# Fitting an antibody to a DUF1830 protein

A tyrosine stands out on one strand of this site, in a surface rich in leucine, glutamine and threonine. The target is a DUF1830 domain-containing protein from Cyanobacteriota, and the binder is an antibody Fv.

Target sequence: MTSILCYYSNQSRLIQQIRLQTNPHSSLDRIVFPGEKFIFEALPEGLLEIYTYTATGLQLLQTIACEQLQVLQRYSAELET

Starting design: VH: QITLKESGPTLVKPTQTLTLTCSFSGFSLSTSYYGVGWIRQPPGKALEWLALISHNDGTQHTTSLKTRLTISKDTSKNQVVLTMTNMDPVDTATYYCARKINYSRNSGYVMDIWGQGTTVTVSS VL: ELVLTQPPSVSAAPGQKVTISCSGSSSNIGIFNVSWYQQLPGTAPKLLIYDNNKRPSGIPDRFSGSKSGTSATLGITGLQTGDEADYYCGTLDEDEAASVFGGGTELTVL

Co-folded model of the target and the binder:
Amino acid sequence: MTSILCYYSNQSRLIQQIRLQTNPHSSLDRIVFPGEKFIFEALPEGLLEIYTYTATGLQLLQTIACEQLQVLQRYSAELET
Amino acid sequence: QITLKESGPTLVKPTQTLTLTCSFSGFSLSTSYYGVGWIRQPPGKALEWLALISHNDGTQHTTSLKTRLTISKDTSKNQVVLTMTNMDPVDTATYYCARKINYSRNSGYVMDIWGQGTTVTVSS
Amino acid sequence: ELVLTQPPSVSAAPGQKVTISCSGSSSNIGIFNVSWYQQLPGTAPKLLIYDNNKRPSGIPDRFSGSKSGTSATLGITGLQTGDEADYYCGTLDEDEAASVFGGGTELTVL
Repeated sequence: MTSILCYYSNQSRLIQQIRLQTNPHSSLDRIVFPGEKFIFEALPEGLLEIYTYTATGLQLLQTIACEQLQVLQRYSAELET
Repeated sequence: QITLKESGPTLVKPTQTLTLTCSFSGFSLSTSYYGVGWIRQPPGKALEWLALISHNDGTQHTTSLKTRLTISKDTSKNQVVLTMTNMDPVDTATYYCARKINYSRNSGYVMDIWGQGTTVTVSS
Repeated sequence: ELVLTQPPSVSAAPGQKVTISCSGSSSNIGIFNVSWYQQLPGTAPKLLIYDNNKRPSGIPDRFSGSKSGTSATLGITGLQTGDEADYYCGTLDEDEAASVFGGGTELTVL
């Protein structure tokens, strides 16, 4: 299993919480403010979960496969603001 | 080969709780990229999104009905269960479950395979 | 109060082209890819277009999709009477924290 370098940016105007199980003994759980950028290592099959806060609590917005966040090549569409 | 089927009561009374089951085959919620969502359609009206559950137990509910909806899964039975409390005649609709795929960075929810739907009437 | 707006109906003659618009905002179509669903009379919806412009297996290439800014468009060429259906756009909306559908467009082939 080979980890990849990943990049995530909260391009929304809302505060998000991102979660990922990177391996059996570690996890990512972090608040990401609008415009904030985050670089992390993950297995390609990992699923980054994007949560947002609603009036009735934290709610899953989106799940992204970490291979879609890989920083191997710059894809202008994926890295543009 | 991939199928989903909705089951549950076809008639409920106002104030009762509706419980619908989505039984599926040909895929598992234990694999990446899959979820099961619920959508309803009142007679002669538009589709309305209700709720989603992912393989990691992450859930999503439409805001207007969030306090009335509960979604859960039984991965061993390939089932997803939707519960809706305090039913009202305006909740009369055909209820669909559907498979969610695509976890790409900019993907919205893509519902690629739908069940046939089950019609629920709410009447005294 | 619909987040995604579609024309209620469109019509065209057999063999002609029709387009169906889906207007959204920076919180939905401006960020997320659009899907289109076809619902033939008396049937469940069927995925027609995903990721703005991609067709699942079995969908003929006379169906096409595009997205520009906060709007999306479904195009249908070589119109057939079997294309009479309701068409829905759908995407994710970050303000609603939910999937959302347009109100639907009834296509009539005259």

Every structure and outcome here comes from computer prediction, with nothing measured at the bench. Binder residues are marked heavy or light and numbered sequentially along each chain; unmarked residues belong to the target.

## 1. Heavy G58Y, Y103R, S104G and light D95E

What happens when these mutations alter CDR-H2, CDR-H3 and CDR-L3 together?

Predicted affinity is lower than for the starting design. Heavy Tyr103 originally rests against Thr63 and Ile64 and shares a backbone hydrogen bond with Ala65, while the other three positions only graze the target. The variant cannot be placed reliably, so the cause remains open.

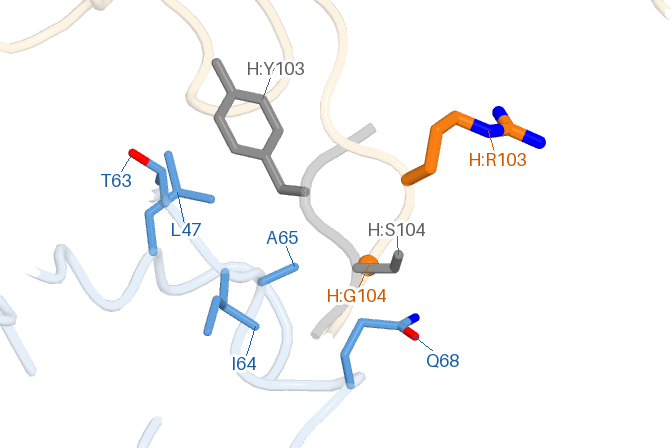
Heavy Y103R and S104G overlaid on the earlier pose near Thr63, Ile64 and Ala65, with old side chains gray, new ones orange and target residues blue. Dashes in these pictures mark polar contacts in a single prediction; the discussion ignores those that don't recur across predictions.

## 2. Heavy S107D and light D95A

Does adding an aspartate to CDR-H3 while removing one from CDR-L3 matter?

Predicted affinity is essentially unchanged, and the starting design stays. Heavy residue 107 bonds to Gln62 through its backbone, which aspartate supplies just as serine does. Light Asp95 has only faint contacts with Arg13 and Leu14 to lose.

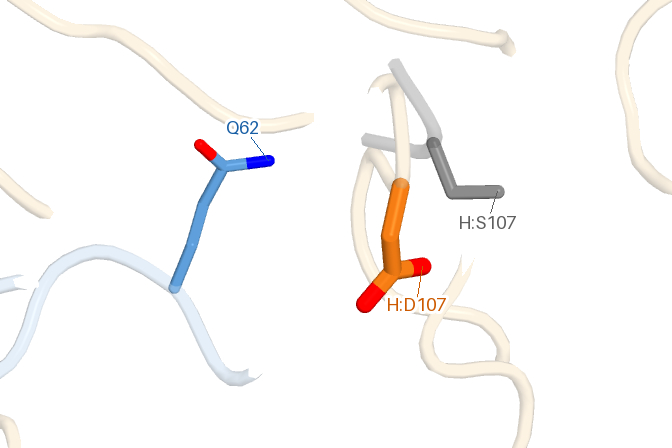
Heavy S107D beside Gln62.

## 3. Heavy Y109P and light E94R

How do a CDR-H3 proline and a CDR-L3 charge reversal fare?

This variant is expected to be a weaker binder. Beforehand, heavy Tyr109 hydrogen-bonds to the Leu61 backbone and light Glu94 lies against Ser12. Proline may strain the loop, and arginine may repel nearby Arg13, but no dependable pose supports either idea.

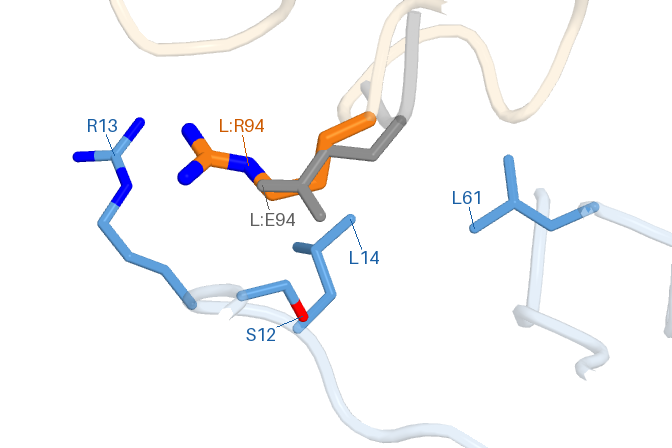
Light E94R overlaid on the earlier pose near Ser12, Arg13 and Leu14.

## 4. Heavy Y33T, G58S, H61Y and Y109L

What follows from changing all three heavy loops?

Predicted affinity holds about level, so nothing is kept. Heavy positions 33, 61 and 109 lose their contacts with Ala65, Gln59 and Leu61. The pose shifts, however, and hydrogen bonds form from heavy Ser58 to Glu49, heavy Gln60 to the Leu61 backbone and heavy Asn106 to Gln11. Gains appear to offset losses.

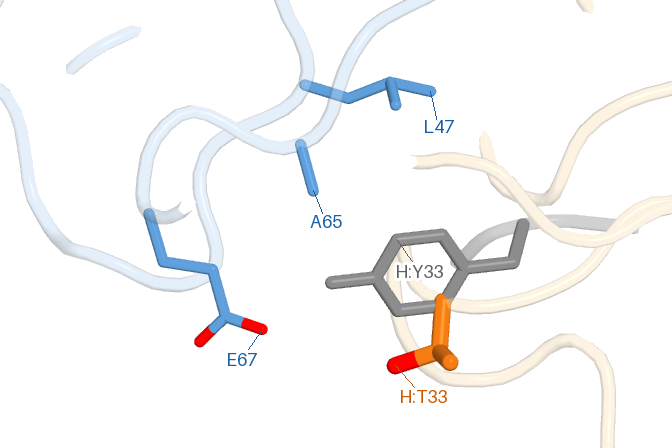
Heavy Y33T beside Leu47, Ala65 and Glu67.

## 5. Heavy G58A and S104G

What if CDR-H2 gains a methyl group and CDR-H3 loses a small side chain?

Predicted affinity is higher, making this the best design so far. Both positions touch the target only lightly, before and after. Nearby, heavy Gln60 gains a bond to the Leu61 backbone and heavy Tyr33 meets Glu67, while heavy Thr59 and heavy His61 lose their bonds. The benefit seems indirect and cannot be assigned to either mutation alone.

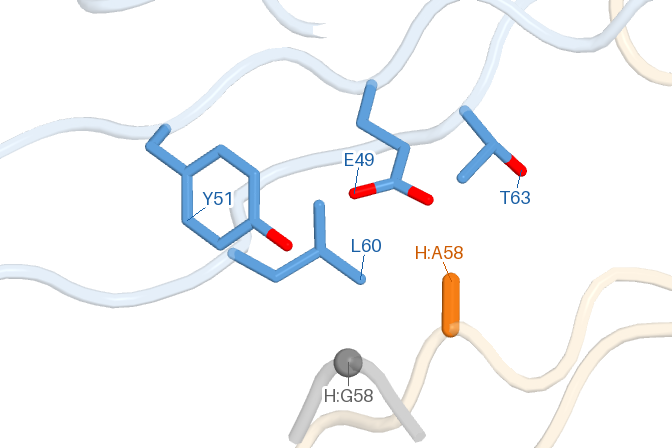
Heavy G58A near Glu49, Leu60 and Thr63.

## 6. Heavy G104S and light L92N

How does restoring the CDR-H3 serine combine with a polar residue in CDR-L3?

A much weaker binder is expected. Light Leu92 had nestled against Leu61 and Gln62, and asparagine is probably a poor substitute for that nonpolar surface. With two mutations and no trustworthy pose, this remains an inference.

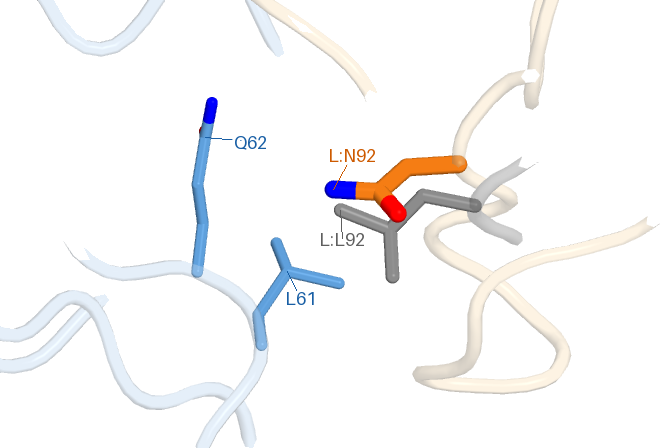
Light L92N beside Leu61 and Gln62.

## 7. Heavy S54Y, H55V, N102I and Y103G

What comes of redistributing bulk within CDR-H2 and CDR-H3?

The variant is expected to be a stronger binder, and all four mutations carry forward. Heavy Asn102 had no stable contact, whereas heavy Ile102 settles against Leu47, Ile64 and Ala65, a nonpolar patch that heavy Tyr103 previously covered. Removing that ring plausibly makes room for the branched hydrocarbon. Heavy Tyr54 also presses against Thr63, although heavy Val55 touches Leu47 less than histidine did.

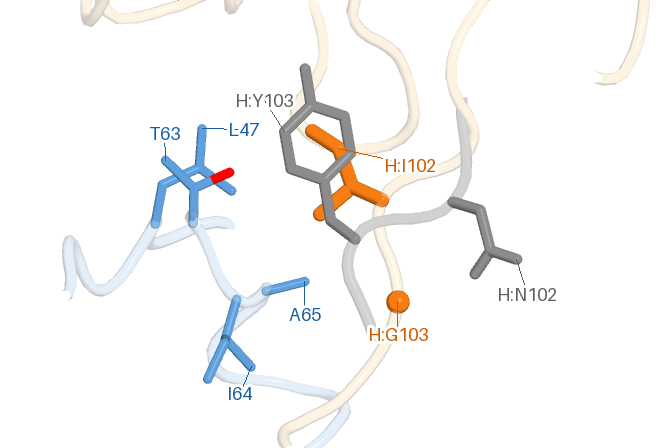
Heavy Y103G and N102I with Leu47, Thr63, Ile64 and Ala65.

## 8. Heavy G104R and N106T

What do an arginine and a threonine do in CDR-H3?

Predicted affinity scarcely moves, and variant 7 remains the best design so far. Heavy Arg104 leans on Gln68, which glycine only brushed, and heavy Tyr33 gains a bond to Glu67. Heavy position 106 still lacks a steady partner. Added contacts evidently need not bring a net gain.

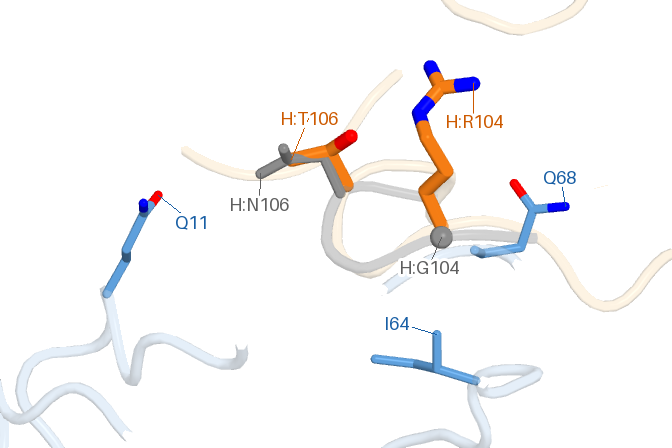
Heavy G104R and N106T near Gln11, Ile64 and Gln68.

## 9. Heavy S32G and light Y50Q

What results from trimming CDR-H1 and replacing a light framework tyrosine?

Predicted affinity rises, and both mutations join the best design so far. Heavy Ser32's contacts with Glu45 disappear, but heavy Tyr33 now bonds to the Pro44 backbone and lies against Glu45 and Leu47. Glycine may let the neighboring ring settle closer. Light position 50 has no lasting contact either way, though an indirect contribution is possible.

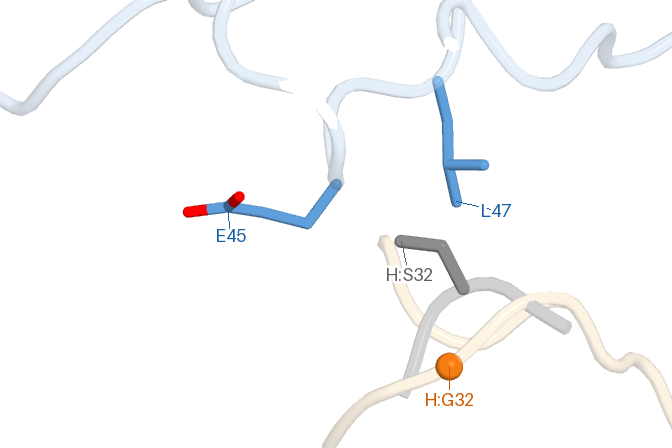
Heavy S32G beside Glu45 and Leu47.

## 10. Heavy A58Y and G103R, light N33G and Q50Y

What if two small heavy residues grow, CDR-L1 gains a glycine and the framework tyrosine returns?

Predicted affinity is far lower. In variant 9, heavy Ala58 sits against Glu49 and heavy Gly103 shares a backbone bond with Ala65. Here the antibody docks differently, with heavy Tyr58 on Pro34, suggesting that the larger side chains do not fit the earlier arrangement.

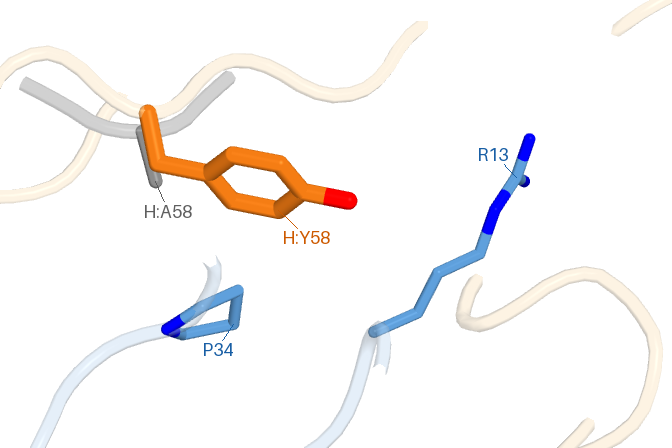
Heavy A58Y near Arg13 and Pro34, with the old binder overlaid on the new pose.

## 11. Heavy Y54N and light L92D

How do smaller polar side chains perform in CDR-H2 and CDR-L3?

They are expected to give a much weaker binder. Heavy Asn54 trades ring packing on Thr63 for a hydrogen bond, light Asp92 loses leucine's contact with Gln62, and heavy Val55 leaves Leu47. The new bond apparently cannot repay the lost packing. As in variant 6, a polar light residue 92 is a suspect.

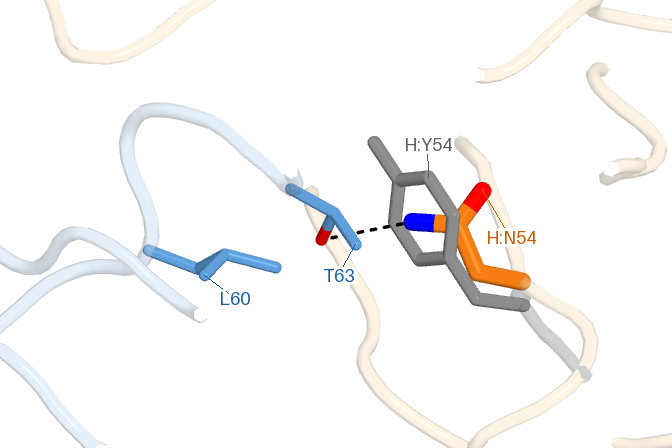
Heavy Y54N beside Leu60 and Thr63.

## 12. Heavy G32F and I102W

What do large aromatic rings bring to CDR-H1 and CDR-H3?

Predicted affinity falls sharply. Heavy Phe32 covers Pro44, Glu45 and Ala65, but heavy Tyr33 loses its hold on Pro44, Glu45 and Leu47. Heavy Trp102 keeps Leu47 and Ile64, reaches Gln68 and bonds to the Thr63 backbone, yet gives up Ala65. The rings may displace better-fitting contacts.

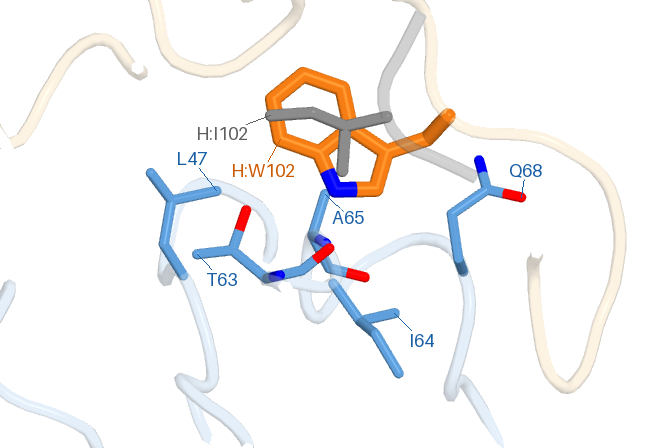
Heavy I102W among Leu47, Thr63, Ile64, Ala65 and Gln68.

## 13. Heavy A58N, I102V, G103S and G104S

How do four modest size changes in CDR-H2 and CDR-H3 add up?

The result is expected to be a far weaker binder. Heavy Val102 retains only Ile64 from the patch that isoleucine spanned, and heavy Ser103 loses the backbone bond to Ala65. Heavy Asn58 gains a bond to Glu49, but heavy Arg105 moves from Tyr8 toward Leu69 and Gln70, suggesting an unfavorable reseating of CDR-H3.

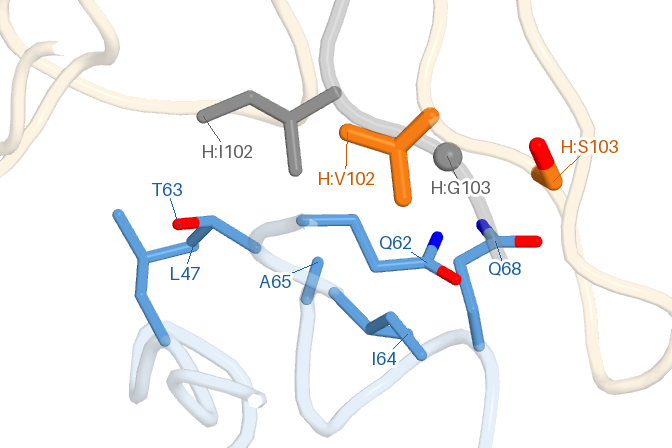
Heavy I102V and G103S near Leu47, Ile64 and Ala65.

## 14. Heavy Q60Y, G103N, G104Q and light E94F

What happens with amides in CDR-H3 and rings in CDR-H2 and CDR-L3?

Predicted affinity is much lower. In the best design so far, heavy Gln60 bonds to the backbones of Leu60 and Leu61, heavy Gly103 to Ala65, and light Glu94 to Ser12. Phenylalanine cannot replace that last bond, and the others may suffer too, but the variant's pose is too uncertain to tell.

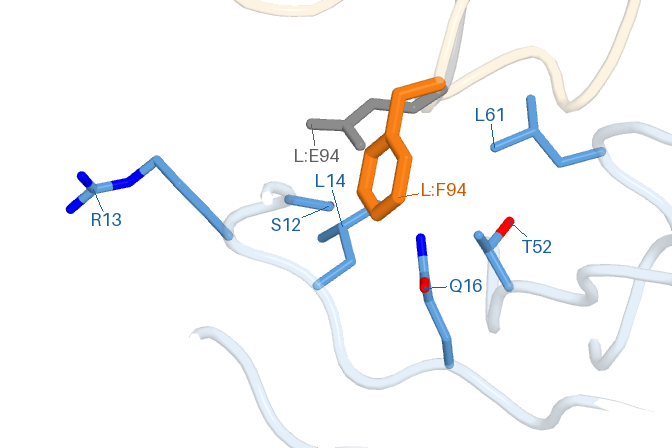
Light E94F overlaid on the earlier pose near Ser12, Leu14 and Leu61.

## 15. Heavy V55H, A58N, I102V and G104S

What if variant 13's mutations are repeated, but heavy Gly103 stays and the CDR-H2 histidine returns?

Again, a much weaker binder is expected. Heavy His55 maintains contact with Leu47, but heavy Val102 once more holds only Ile64, and heavy Tyr33 loses Pro44, Glu45 and Leu47. Keeping heavy Gly103 is therefore insufficient. Valine's shorter reach is a plausible cause, although both variants also share heavy A58N and G104S.

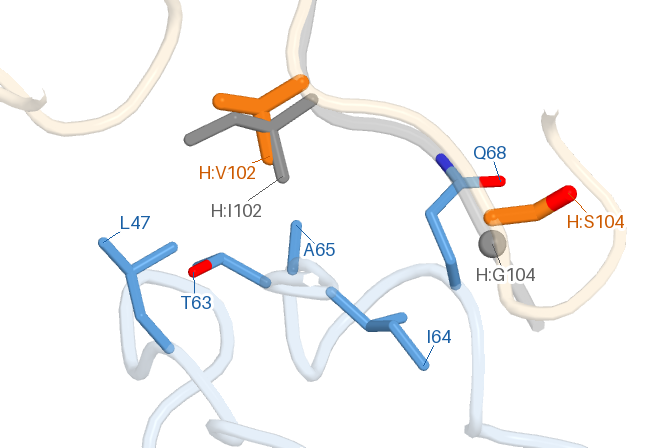
Heavy I102V and G104S near Leu47, Ile64 and Gln68.

## 16. Heavy G103I and light A98W

How does extra hydrophobic bulk in CDR-H3 and CDR-L3 behave?

Predicted affinity drops steeply. Heavy Gly103 had paired with the Ala65 backbone, and light Ala98 had just skimmed Leu61. Branched isoleucine could restrict the loop and tryptophan could crowd the interface, but no reliable pose emerges to separate these possibilities.

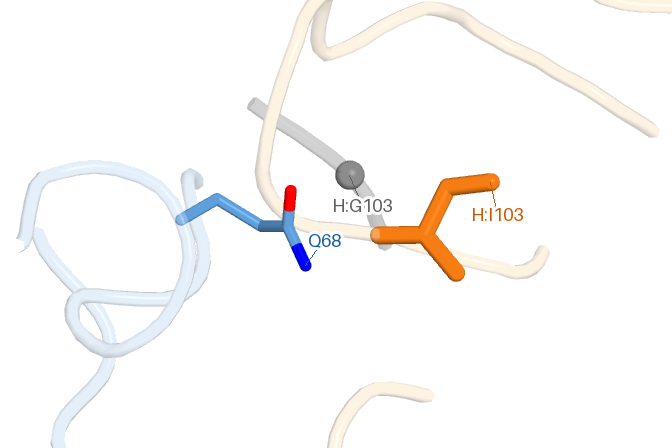
Heavy G103I overlaid on the earlier pose near Gln68.

## 17. Heavy A58H, G103L, G104S and N106L

What does a CDR-H2 histidine do alongside three CDR-H3 replacements?

This combination is expected to bind far more weakly. Heavy His58 adds hydrogen bonds to Glu49 and Tyr51, but heavy Leu103 lacks the Ala65 backbone bond, and both heavy Tyr33 and heavy Ile102 lose Leu47. Those losses probably outweigh the polar gains. Heavy positions 104 and 106 remain peripheral.

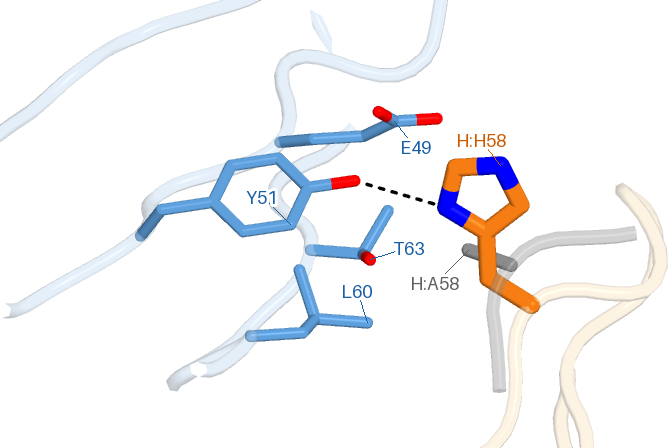
Heavy A58H with Glu49, Tyr51 and Leu60.

## 18. Heavy V55Y, I102P, R105P and N106G

What follows when CDR-H3 takes two prolines and a glycine, and CDR-H2 a tyrosine?

Predicted affinity is lower. Heavy Pro102 leaves the nonpolar patch for Gln68. Heavy Pro105 preserves the backbone bond to Gln62 and contacts with Tyr8 and Ile64, while heavy Tyr55 adds a bond to the Glu45 backbone. These may cushion the loss.

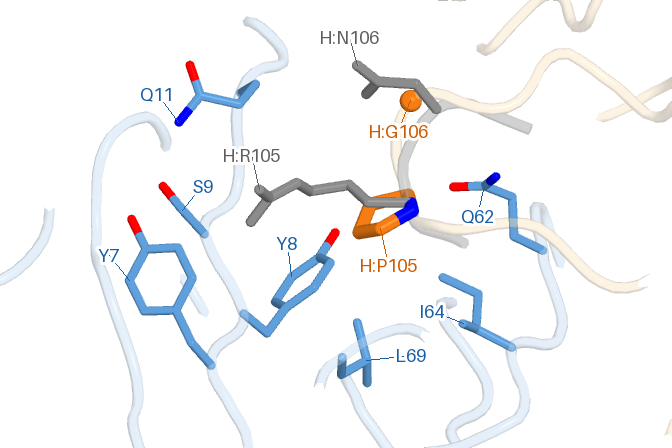
Heavy R105P and N106G near Tyr8, Gln11, Gln62 and Ile64.

## What this target wants from a binder

Variant 9 is the best overall, with predicted affinity far above the start and an interface modelled with moderate confidence. It carries heavy S32G, S54Y, H55V, G58A, N102I, Y103G and S104G, plus light Y50Q.

Final design: VH: QITLKESGPTLVKPTQTLTLTCSFSGFSLSTGYYGVGWIRQPPGKALEWLALIYVNDATQHTTSLKTRLTISKDTSKNQVVLTMTNMDPVDTATYYCARKIIGGRNSGYVMDIWGQGTTVTVSS VL: ELVLTQPPSVSAAPGQKVTISCSGSSSNIGIFNVSWYQQLPGTAPKLLIQDNNKRPSGIPDRFSGSKSGTSATLGITGLQTGDEADYYCGTLDEDEAASVFGGGTELTVL

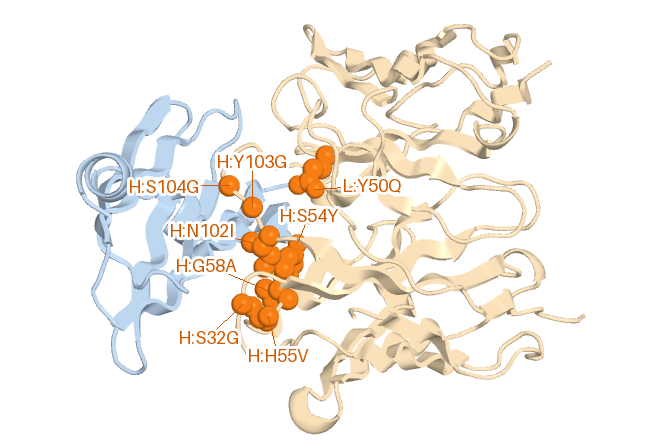
The final complex, with the target pale blue, the binder pale orange and side chains that differ from the start as orange spheres.

The predictions favor close nonpolar coverage of Leu47, Thr63, Ile64 and Ala65. Heavy Ile102 spans this patch, supported by heavy Tyr54 and heavy Val55, while heavy Gly103 pairs with the Ala65 backbone. Heavy Tyr33, beside a glycine, supplies both ring packing and hydrogen bonds to Pro44 and Glu67.

Around that center, they favor polar partners: heavy Asn56 for Glu49, heavy Gln60 for the Leu60 and Leu61 backbones, heavy Lys66 for Gln59, and light Glu94 for Ser12. Light Leu92 and the backbone of heavy Arg105 hold Gln62, and a small heavy Ala58 fits against Glu49.

In this arrangement, the predictions discourage replacing heavy Ile102, enlarging heavy positions 32, 58 or 103, making light position 92 polar, or removing the acid at light position 94. Each warning rests on combined mutations, so none is established individually. Across these variants, new hydrogen bonds do not rescue predicted affinity when the central packing is lost.